Designing a nanobody against a ChrR-like cupin domain

The target is a ChrR-like cupin domain-containing protein from unclassified Candidatus Rokubacteria.

Target sequence: MTDTPPSLFVDVAGRPWQERRPGIHWKVLWEEGDRRAVLMRYAPGAAIPRHRHLGDEQIFVLEGSVTDDTGTCTRGNYARRPPGCVHAVVSPGGALVLAIMTGGTEPVETVARDARHR

Starting nanobody, numbered sequentially like the target: QVQLVESGGGLVQAGGSLRLSCTASGRTFSDYAMAWFRQAPGKERDRVSAIGFTGSDTWYHDSVKGRFTISRDNAKNTVYLQMNSLKPEDTAVYYCAANELGLTASESNYKYWGQGTQVTVSS

Predicted structure:
């Protein structure tokens, strides 16, 4: 008998979609403690408001694209959100994204920056 | 961290109705899927109903389908359980619980729990 954990194989099509935010659905593929892998589906125009990552997030875009203020990650490409990263994300045309993440996010208040910085 | 406080329990005659509420404080409520569990004396705790992050996805145990309705109001940080056509078998302590994974999360993934509210249905 071996003590090594076996590979995890997931029937992704058999997992139900759950609405995580308006226009954004996900499937949890696996989870251990504060680590998880999810498949995210963005409807065209779907957005995630400005937030801070508390841990690491790695994404791979399977279809479409996701955009923040510093760039766009398109099909076949990868992006990393290190701990402390602050951004808002939009998918103008929709997307399917694999995300592997540790920890979570917290909202960042969108203050009236122009009023304070004039 | 989120703190959950249930209310709305009490004594009701069979066939009657009650509405349970669970109010959350702390982190953003919309980051949690919510569920109601119940535990009668001498029985294991059972999940009664669950609701997804936005309120669009719901689940009901077969014993309550058609009688109970779960809903949420994210602006008020509150989840509700409307309980109609109550039966003596519904007598239990009802607990509100939260998880970050969604409707399909196992019971062990519910990290936050309220203290419970007693529901007693007399015949």
């Amino acid at each position: 008998m071996t003590d090594t954990p076996p590979s995890l194989f997931v029937d992704v099509a058999g997992r139900p979609w759950q609405e995580r935010r308006p226009g954004i659905h996900w499937k949890v593929l696996w989870e251990e403690g504060d680590r998880r892998a999810v498949l995210m589906r963005y409807a065209p125009g779907a957005a995630i408001p400005r937030h801070r990552h508390l841990g690491d997030e790695q994404i791979f875009v399977l279809e479409g694209s996701v955009t923040d203020d510093t760039g766009t990650c398109t099909r076949g490409n990868y992006a990393r959100r290190p701990p402390g990263c602050v951004h808002a994300v939009v998918s103008p045309g929709g997307a399917l994204v694999l995300a592997i993440m540790t920890g979570g996010t917290e909202p960042v208040e969108t203050v009236a920056r122009d009023a304070r910085h004039r | 961290q989120v703190q959950l406080v249930e209310s709305g329990g009490g004594l009701v005659q069979a066939g009657g109705s009650l509405r349970l509420s669970c109010t959350a404080s702390g982190r953003t409520f919309s980051d949690y899927a919510m569920a109601w569990f119940r535990q009668a004396p001498g029985k294991e705790r059972d999940r009664v109903s669950a609701i997804g992050f936005t309120g669009s996805d719901t689940w009901y145990h077969d014993s309550v389908k058609g009688r109970f309705t779960i809903s949420r109001d994210n602006a008020k940080n509150t989840v509700y359980l409307q309980m109609n056509s109550l039966k003596p078998e519904d007598t239990a302590v009802y607990y509100c619980a939260a998880n970050e994974l969604g409707l399909t999360a196992s019971e062990s993934n519910y990290k936050y729990w309220g203290q419970g509210t007693q529901v007693t249905v007399s015949s």

Every structure and outcome here is computed, and none comes from a binding experiment.

With the starting nanobody as the template, what happens when it takes T54->Q and G102->Q? Prediction: the pair greatly impairs binding. In the template, T54 of CDR2 hydrogen-bonds to target E19 and packs against E19 and R21, while G102 of CDR3 only grazes target Q18. Glutamine may be too long for either spot, but the candidate has no reliable pose to show which.

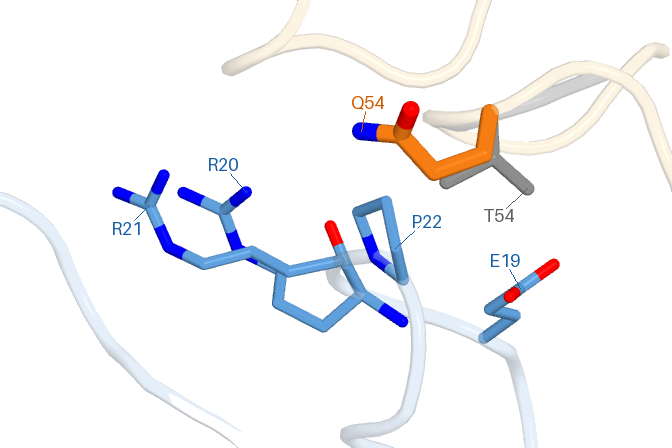
T54->Q overlaid on the template's pose near target E19 and R21, with the old side chain gray, the new one orange and target residues blue. Throughout, dashed lines are the polar contacts of just the one model drawn; the text follows the consensus of the predictions, so the two can differ.

How does T54->D fare alone? Prediction: it is strongly unfavorable, with no dependable model of the complex. Aspartate probably puts a negative charge against target E19, while giving up threonine's hydrogen-bond donor and methyl group.

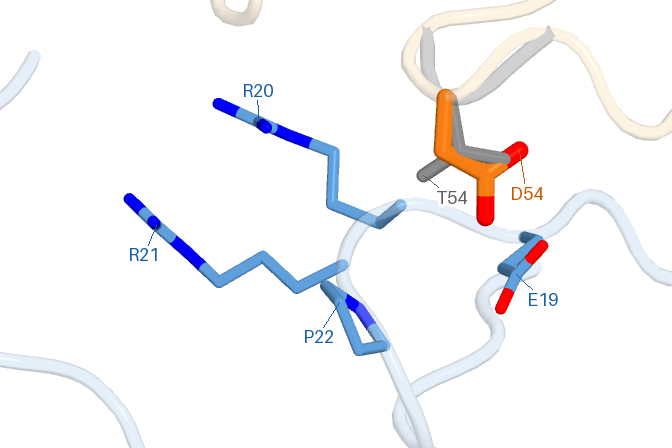
T54->D overlaid on the template's pose near target E19, R20 and R21.

What about smaller side chains, with T54->S and S56->G? Prediction: binding suffers badly, and the pose becomes uncertain. Both original binder residues hydrogen-bond to target E19. Serine keeps a hydroxyl at 54 but lacks the methyl, and glycine removes the hydroxyl at 56, so either loss could loosen this part of CDR2.

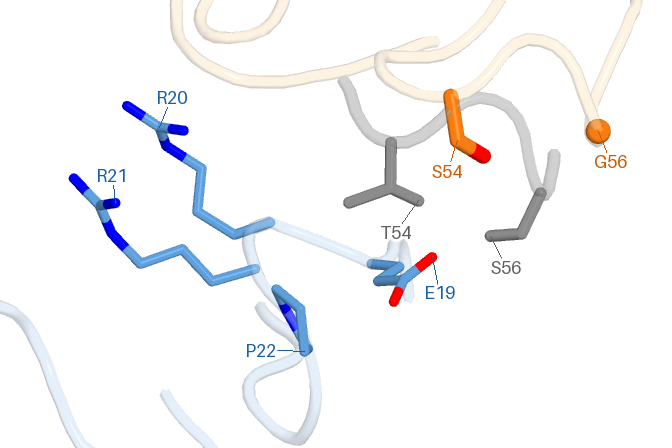
T54->S and S56->G beside target E19, R20 and R21.

What follows from F53->Y, D57->N and G102->R? Prediction: together they severely impair binding. Binder F53 rests against target R20 and W26, and D57 hydrogen-bonds to the backbone of target E19. The candidate adds a hydroxyl to the ring, removes a negative charge and puts a long cation near target Q18. With no trustworthy pose, these effects cannot be separated.

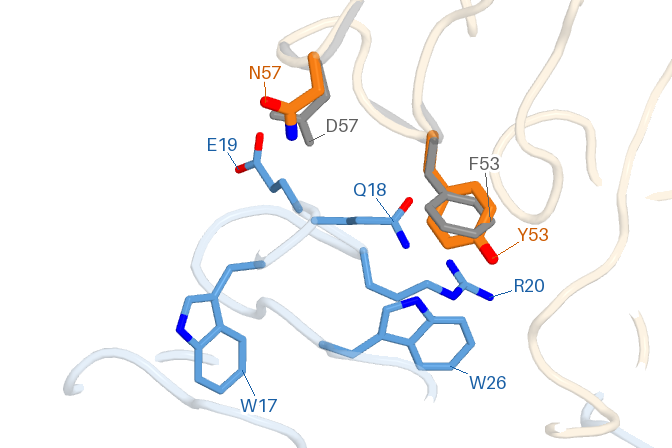
F53->Y and D57->N overlaid on the template's pose near target E19, R20 and W26.

How does the nanobody respond to S30->K, D57->N and G102->E? Prediction: the set is highly unfavorable, and no clear binding mode emerges. Binder S30 in CDR1 bonds through its backbone to target R20, which might repel a lysine. This candidate also shares with the previous one both D57->N and the loss of glycine at 102, so the cause remains open.

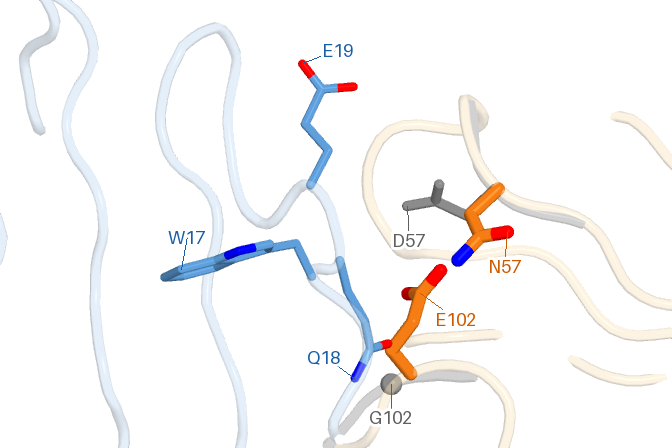
D57->N and G102->E overlaid on the template's pose near target W17, Q18 and E19.

What if two acids change length, with D31->E and E100->D? Prediction: binding improves. Binder D31 forms a salt bridge with target R20, and the longer glutamate reaches R21 as well. At binder position 100 in CDR3, aspartate keeps the salt bridge to target R36 and adds a backbone hydrogen bond to it. Binder T28 also settles against target P107. Either substitution may contribute, and both enter the template.

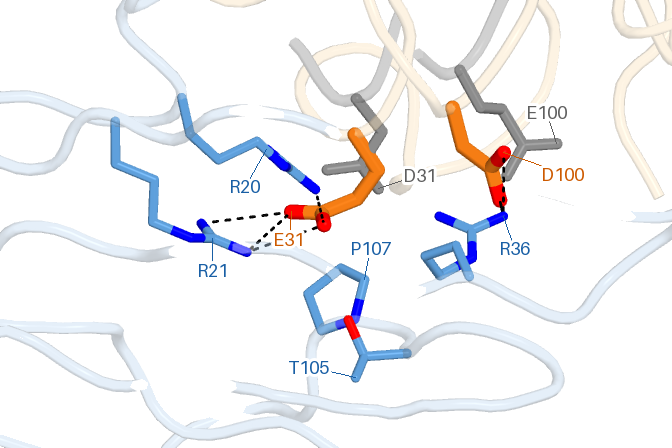
D31->E and E100->D with target R20, R21 and R36.

Where do F53->Y, S56->R and D100->S take this new template? Prediction: toward much weaker binding, with no settled pose. Serine cannot keep binder D100's salt bridge to target R36. Arginine is far bulkier than the serine that bonds to target E19, and tyrosine alters the ring lying on target R20 and W26. Any of these could matter.

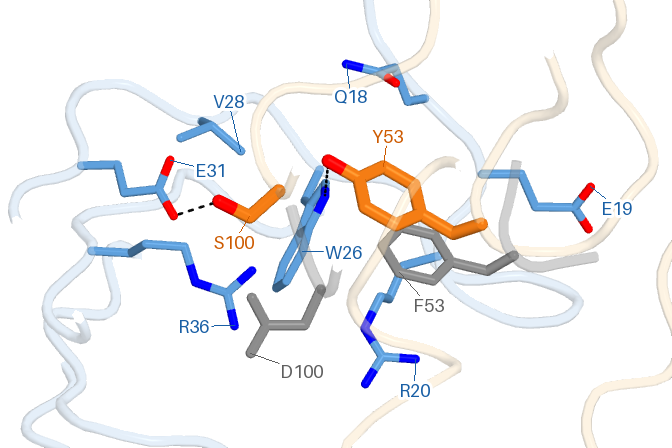
F53->Y and D100->S with target R20, W26 and R36.

What is the effect of E31->W, L101->M and S106->E in the binder? Prediction: the combination is favorable. Position 31 gives up its salt bridges to target R20 and R21, but tryptophan packs against target I48, P49, H51, T105, E106 and P107. It also hydrogen-bonds to T105 and, through its backbone, to R20. A broad ring plausibly suits this patch because it covers surface that glutamate leaves bare.

Binder L101 had a backbone bond to target W26 and packed on V28, E31 and R36; methionine instead lies against D34 and R36, with a backbone bond to R36. Binder position 106, previously without a steady contact, now makes backbone-mediated hydrogen bonds with target E31 and G33. Elsewhere, binder D100 loses its salt bridge, and binder R27 meets target P107 while nearing the like-charged R52. The credit cannot be divided, and all three substitutions are carried forward.

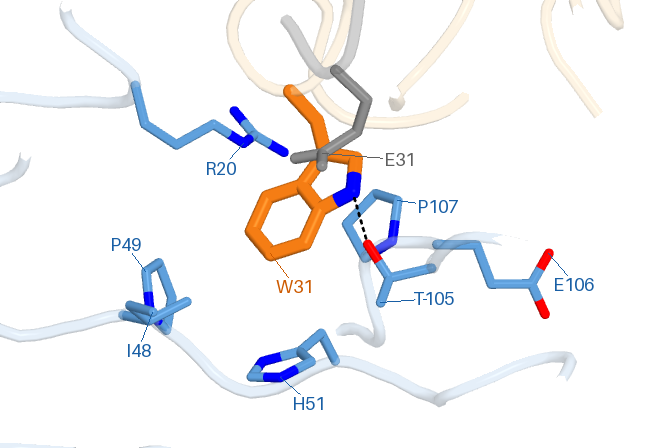
Binder E31->W with target I48, P49, H51, T105, E106 and P107.

What do L103->T and K111->R do in CDR3? Prediction: they impair binding sharply, leaving the pose unresolved. In the current template, binder L103 only brushes target Q18, and K111 hydrogen-bonds to the backbone of target G103. Arginine preserves that positive charge, and these contacts do not explain so large a loss.

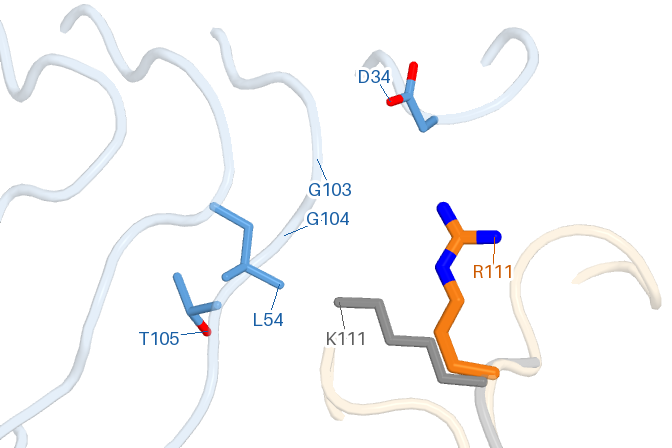
K111->R overlaid on the template's pose near target G103, G104 and T105.

How do F53->Y, D100->W and T104->L fare? Prediction: they are very unfavorable and yield no convincing complex. Binder D100 now sits against target G104 and T105, bonding to the T105 backbone, where tryptophan may not fit. Leucine cannot reproduce binder T104's side-chain hydrogen bonding near target E31. F53->Y again comes with other substitutions, so its own effect is unknown.

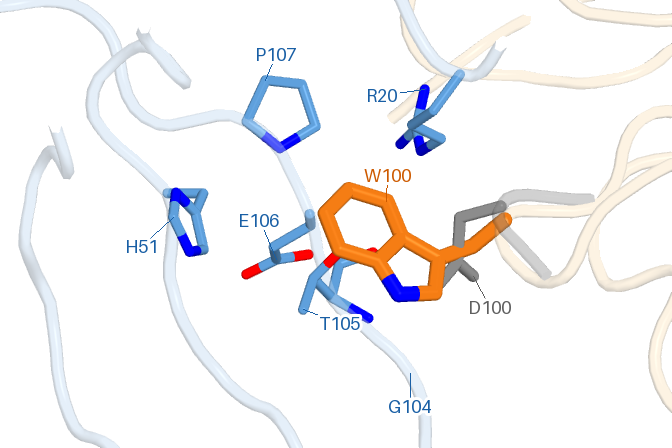
D100->W overlaid on the template's pose near target G104, T105 and E106.

And the binder substitutions S56->A, D100->R and E106->D? Prediction: binding is heavily impaired, and the nanobody cannot be placed reliably. Alanine removes a hydroxyl facing target E19, arginine brings bulk and reversed charge beside target G104 and T105, and aspartate shortens the side chain near target G33. Each is a plausible cause.

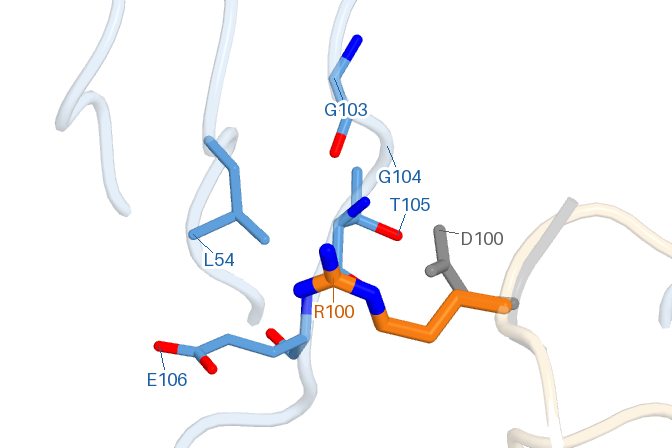
D100->R overlaid on the template's pose near target G103, G104 and T105.

What does Y32->H do by itself in CDR1? Prediction: it impairs binding by a wide margin, with no credible pose. Binder Y32 packs on target P107, and aromatic rings pair well with proline. The smaller, more polar histidine may serve less well there or support the loop poorly.

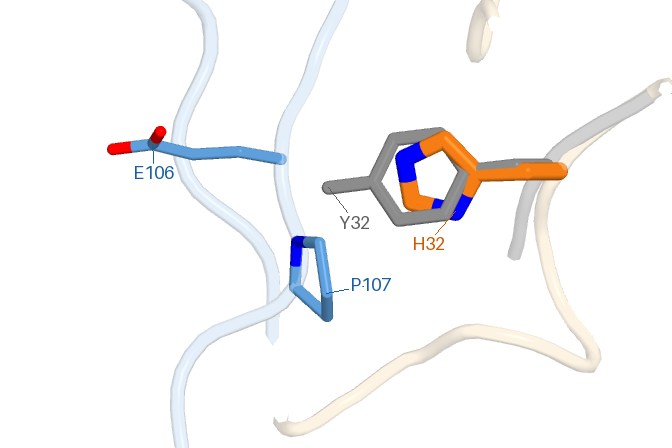
Y32->H overlaid on the template's pose near target E106 and P107.

What comes of D57->E and N109->R? Prediction: the pair is unfavorable. Glutamate at binder position 57 keeps both the packing on target Q18 and the bond to the E19 backbone. Arginine at 109 retains asparagine's bond to the target G33 backbone, but loses its packing on D34 and approaches the positive R36. Repulsion there may contribute, though binder R27 also loses its hold on target P107.

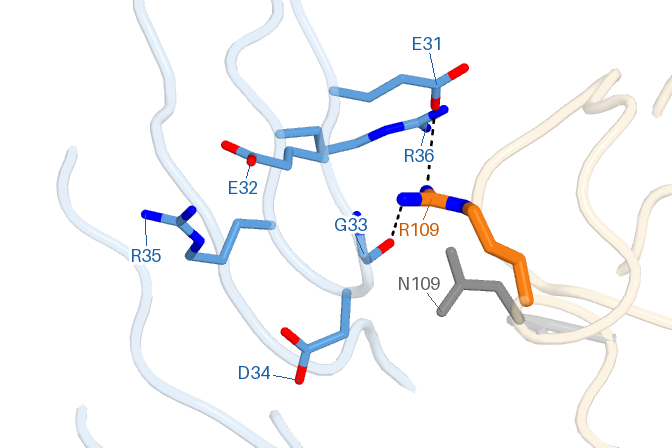
N109->R with target G33, D34 and R36.

How do R27->L, D100->N and A105->D compare with the template? Prediction: binding is essentially unchanged. Leucine removes binder R27's charge from near target R52, but also its contacts with P107. Asparagine at 100 bonds to the backbones of target G103 and T105, and binder position 105 goes from grazing target E31 to bonding with it through the backbone. Binder M101 and E106 gain packing, while Y32 leaves target P107 and W31 loses its bond to target R20. Gains and losses seem to cancel, and the template stays.

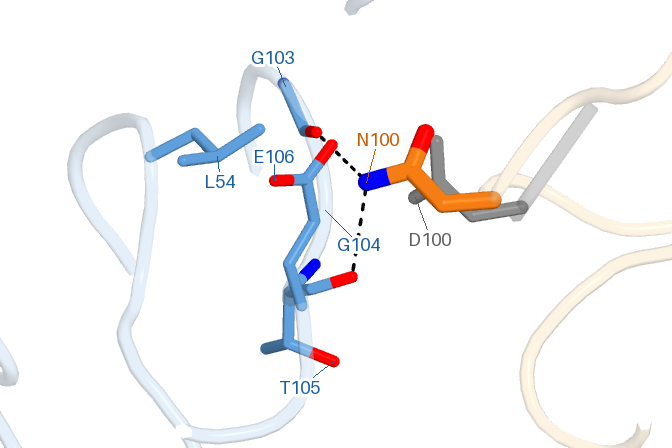
D100->N with target G103, G104 and T105.

What happens with F53->E alone? Prediction: it improves binding. Binder F53 packs on target R20 and W26; glutamate gives up W26 but still lies along R20 and adds a salt bridge to it. Charge pairing probably suits this arginine better than a ring does. Binder W31 gains packing on target R21, and M101 on target G103, although their backbone bonds to R20 and R36, respectively, disappear, as does binder Y32's contact with target P107. The substitution is kept.

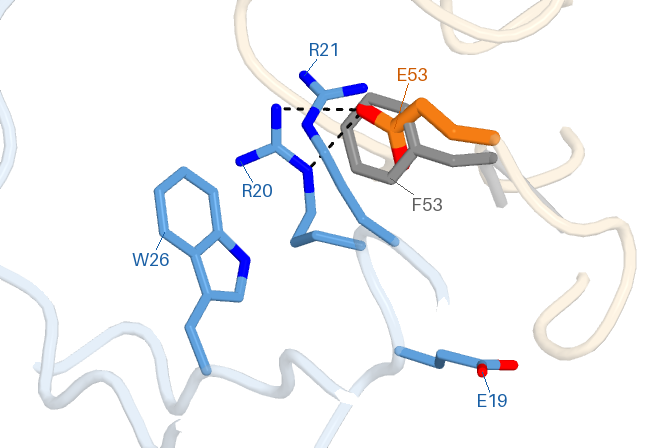
F53->E with target E19, R20, R21 and W26.

The best design overall carries D31->W, F53->E, E100->D, L101->M and S106->E. It is predicted to bind far better than the starting nanobody, with a confidently modelled interface.

Final sequence: QVQLVESGGGLVQAGGSLRLSCTASGRTFSWYAMAWFRQAPGKERDRVSAIGETGSDTWYHDSVKGRFTISRDNAKNTVYLQMNSLKPEDTAVYYCAANDMGLTAEESNYKYWGQGTQVTVSS

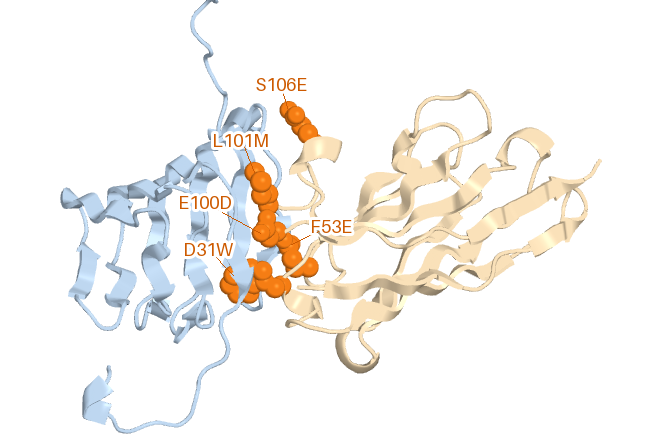
The final complex, with the target pale blue, the binder pale orange and the side chains that differ from the start as orange spheres.

The predictions favor a CDR2 fitted to the target stretch from Q18 to R21: glutamate at binder position 53 for R20, threonine at 54 and serine at 56 for E19, and aspartate at 57 for the E19 backbone. In CDR1, they favor tryptophan at 31 across the target patch around I48, P49, H51 and T105 to P107, with binder R27 and T28 against P107. In CDR3, they favor a compact polar residue at 100 beside target G104 and T105, methionine at 101 against target D34, R36 and G103, and the polar binder residues T104, E106 and N109 along target E31 to D34.

The clearest things to avoid are aspartate at binder position 54 and histidine at 32, each computed to be very unfavorable alone. The predictions also lean against bulky residues at 100, arginine at 109 near target R36, and replacing T54, S56 or G102 more generally, though that evidence comes from combined substitutions.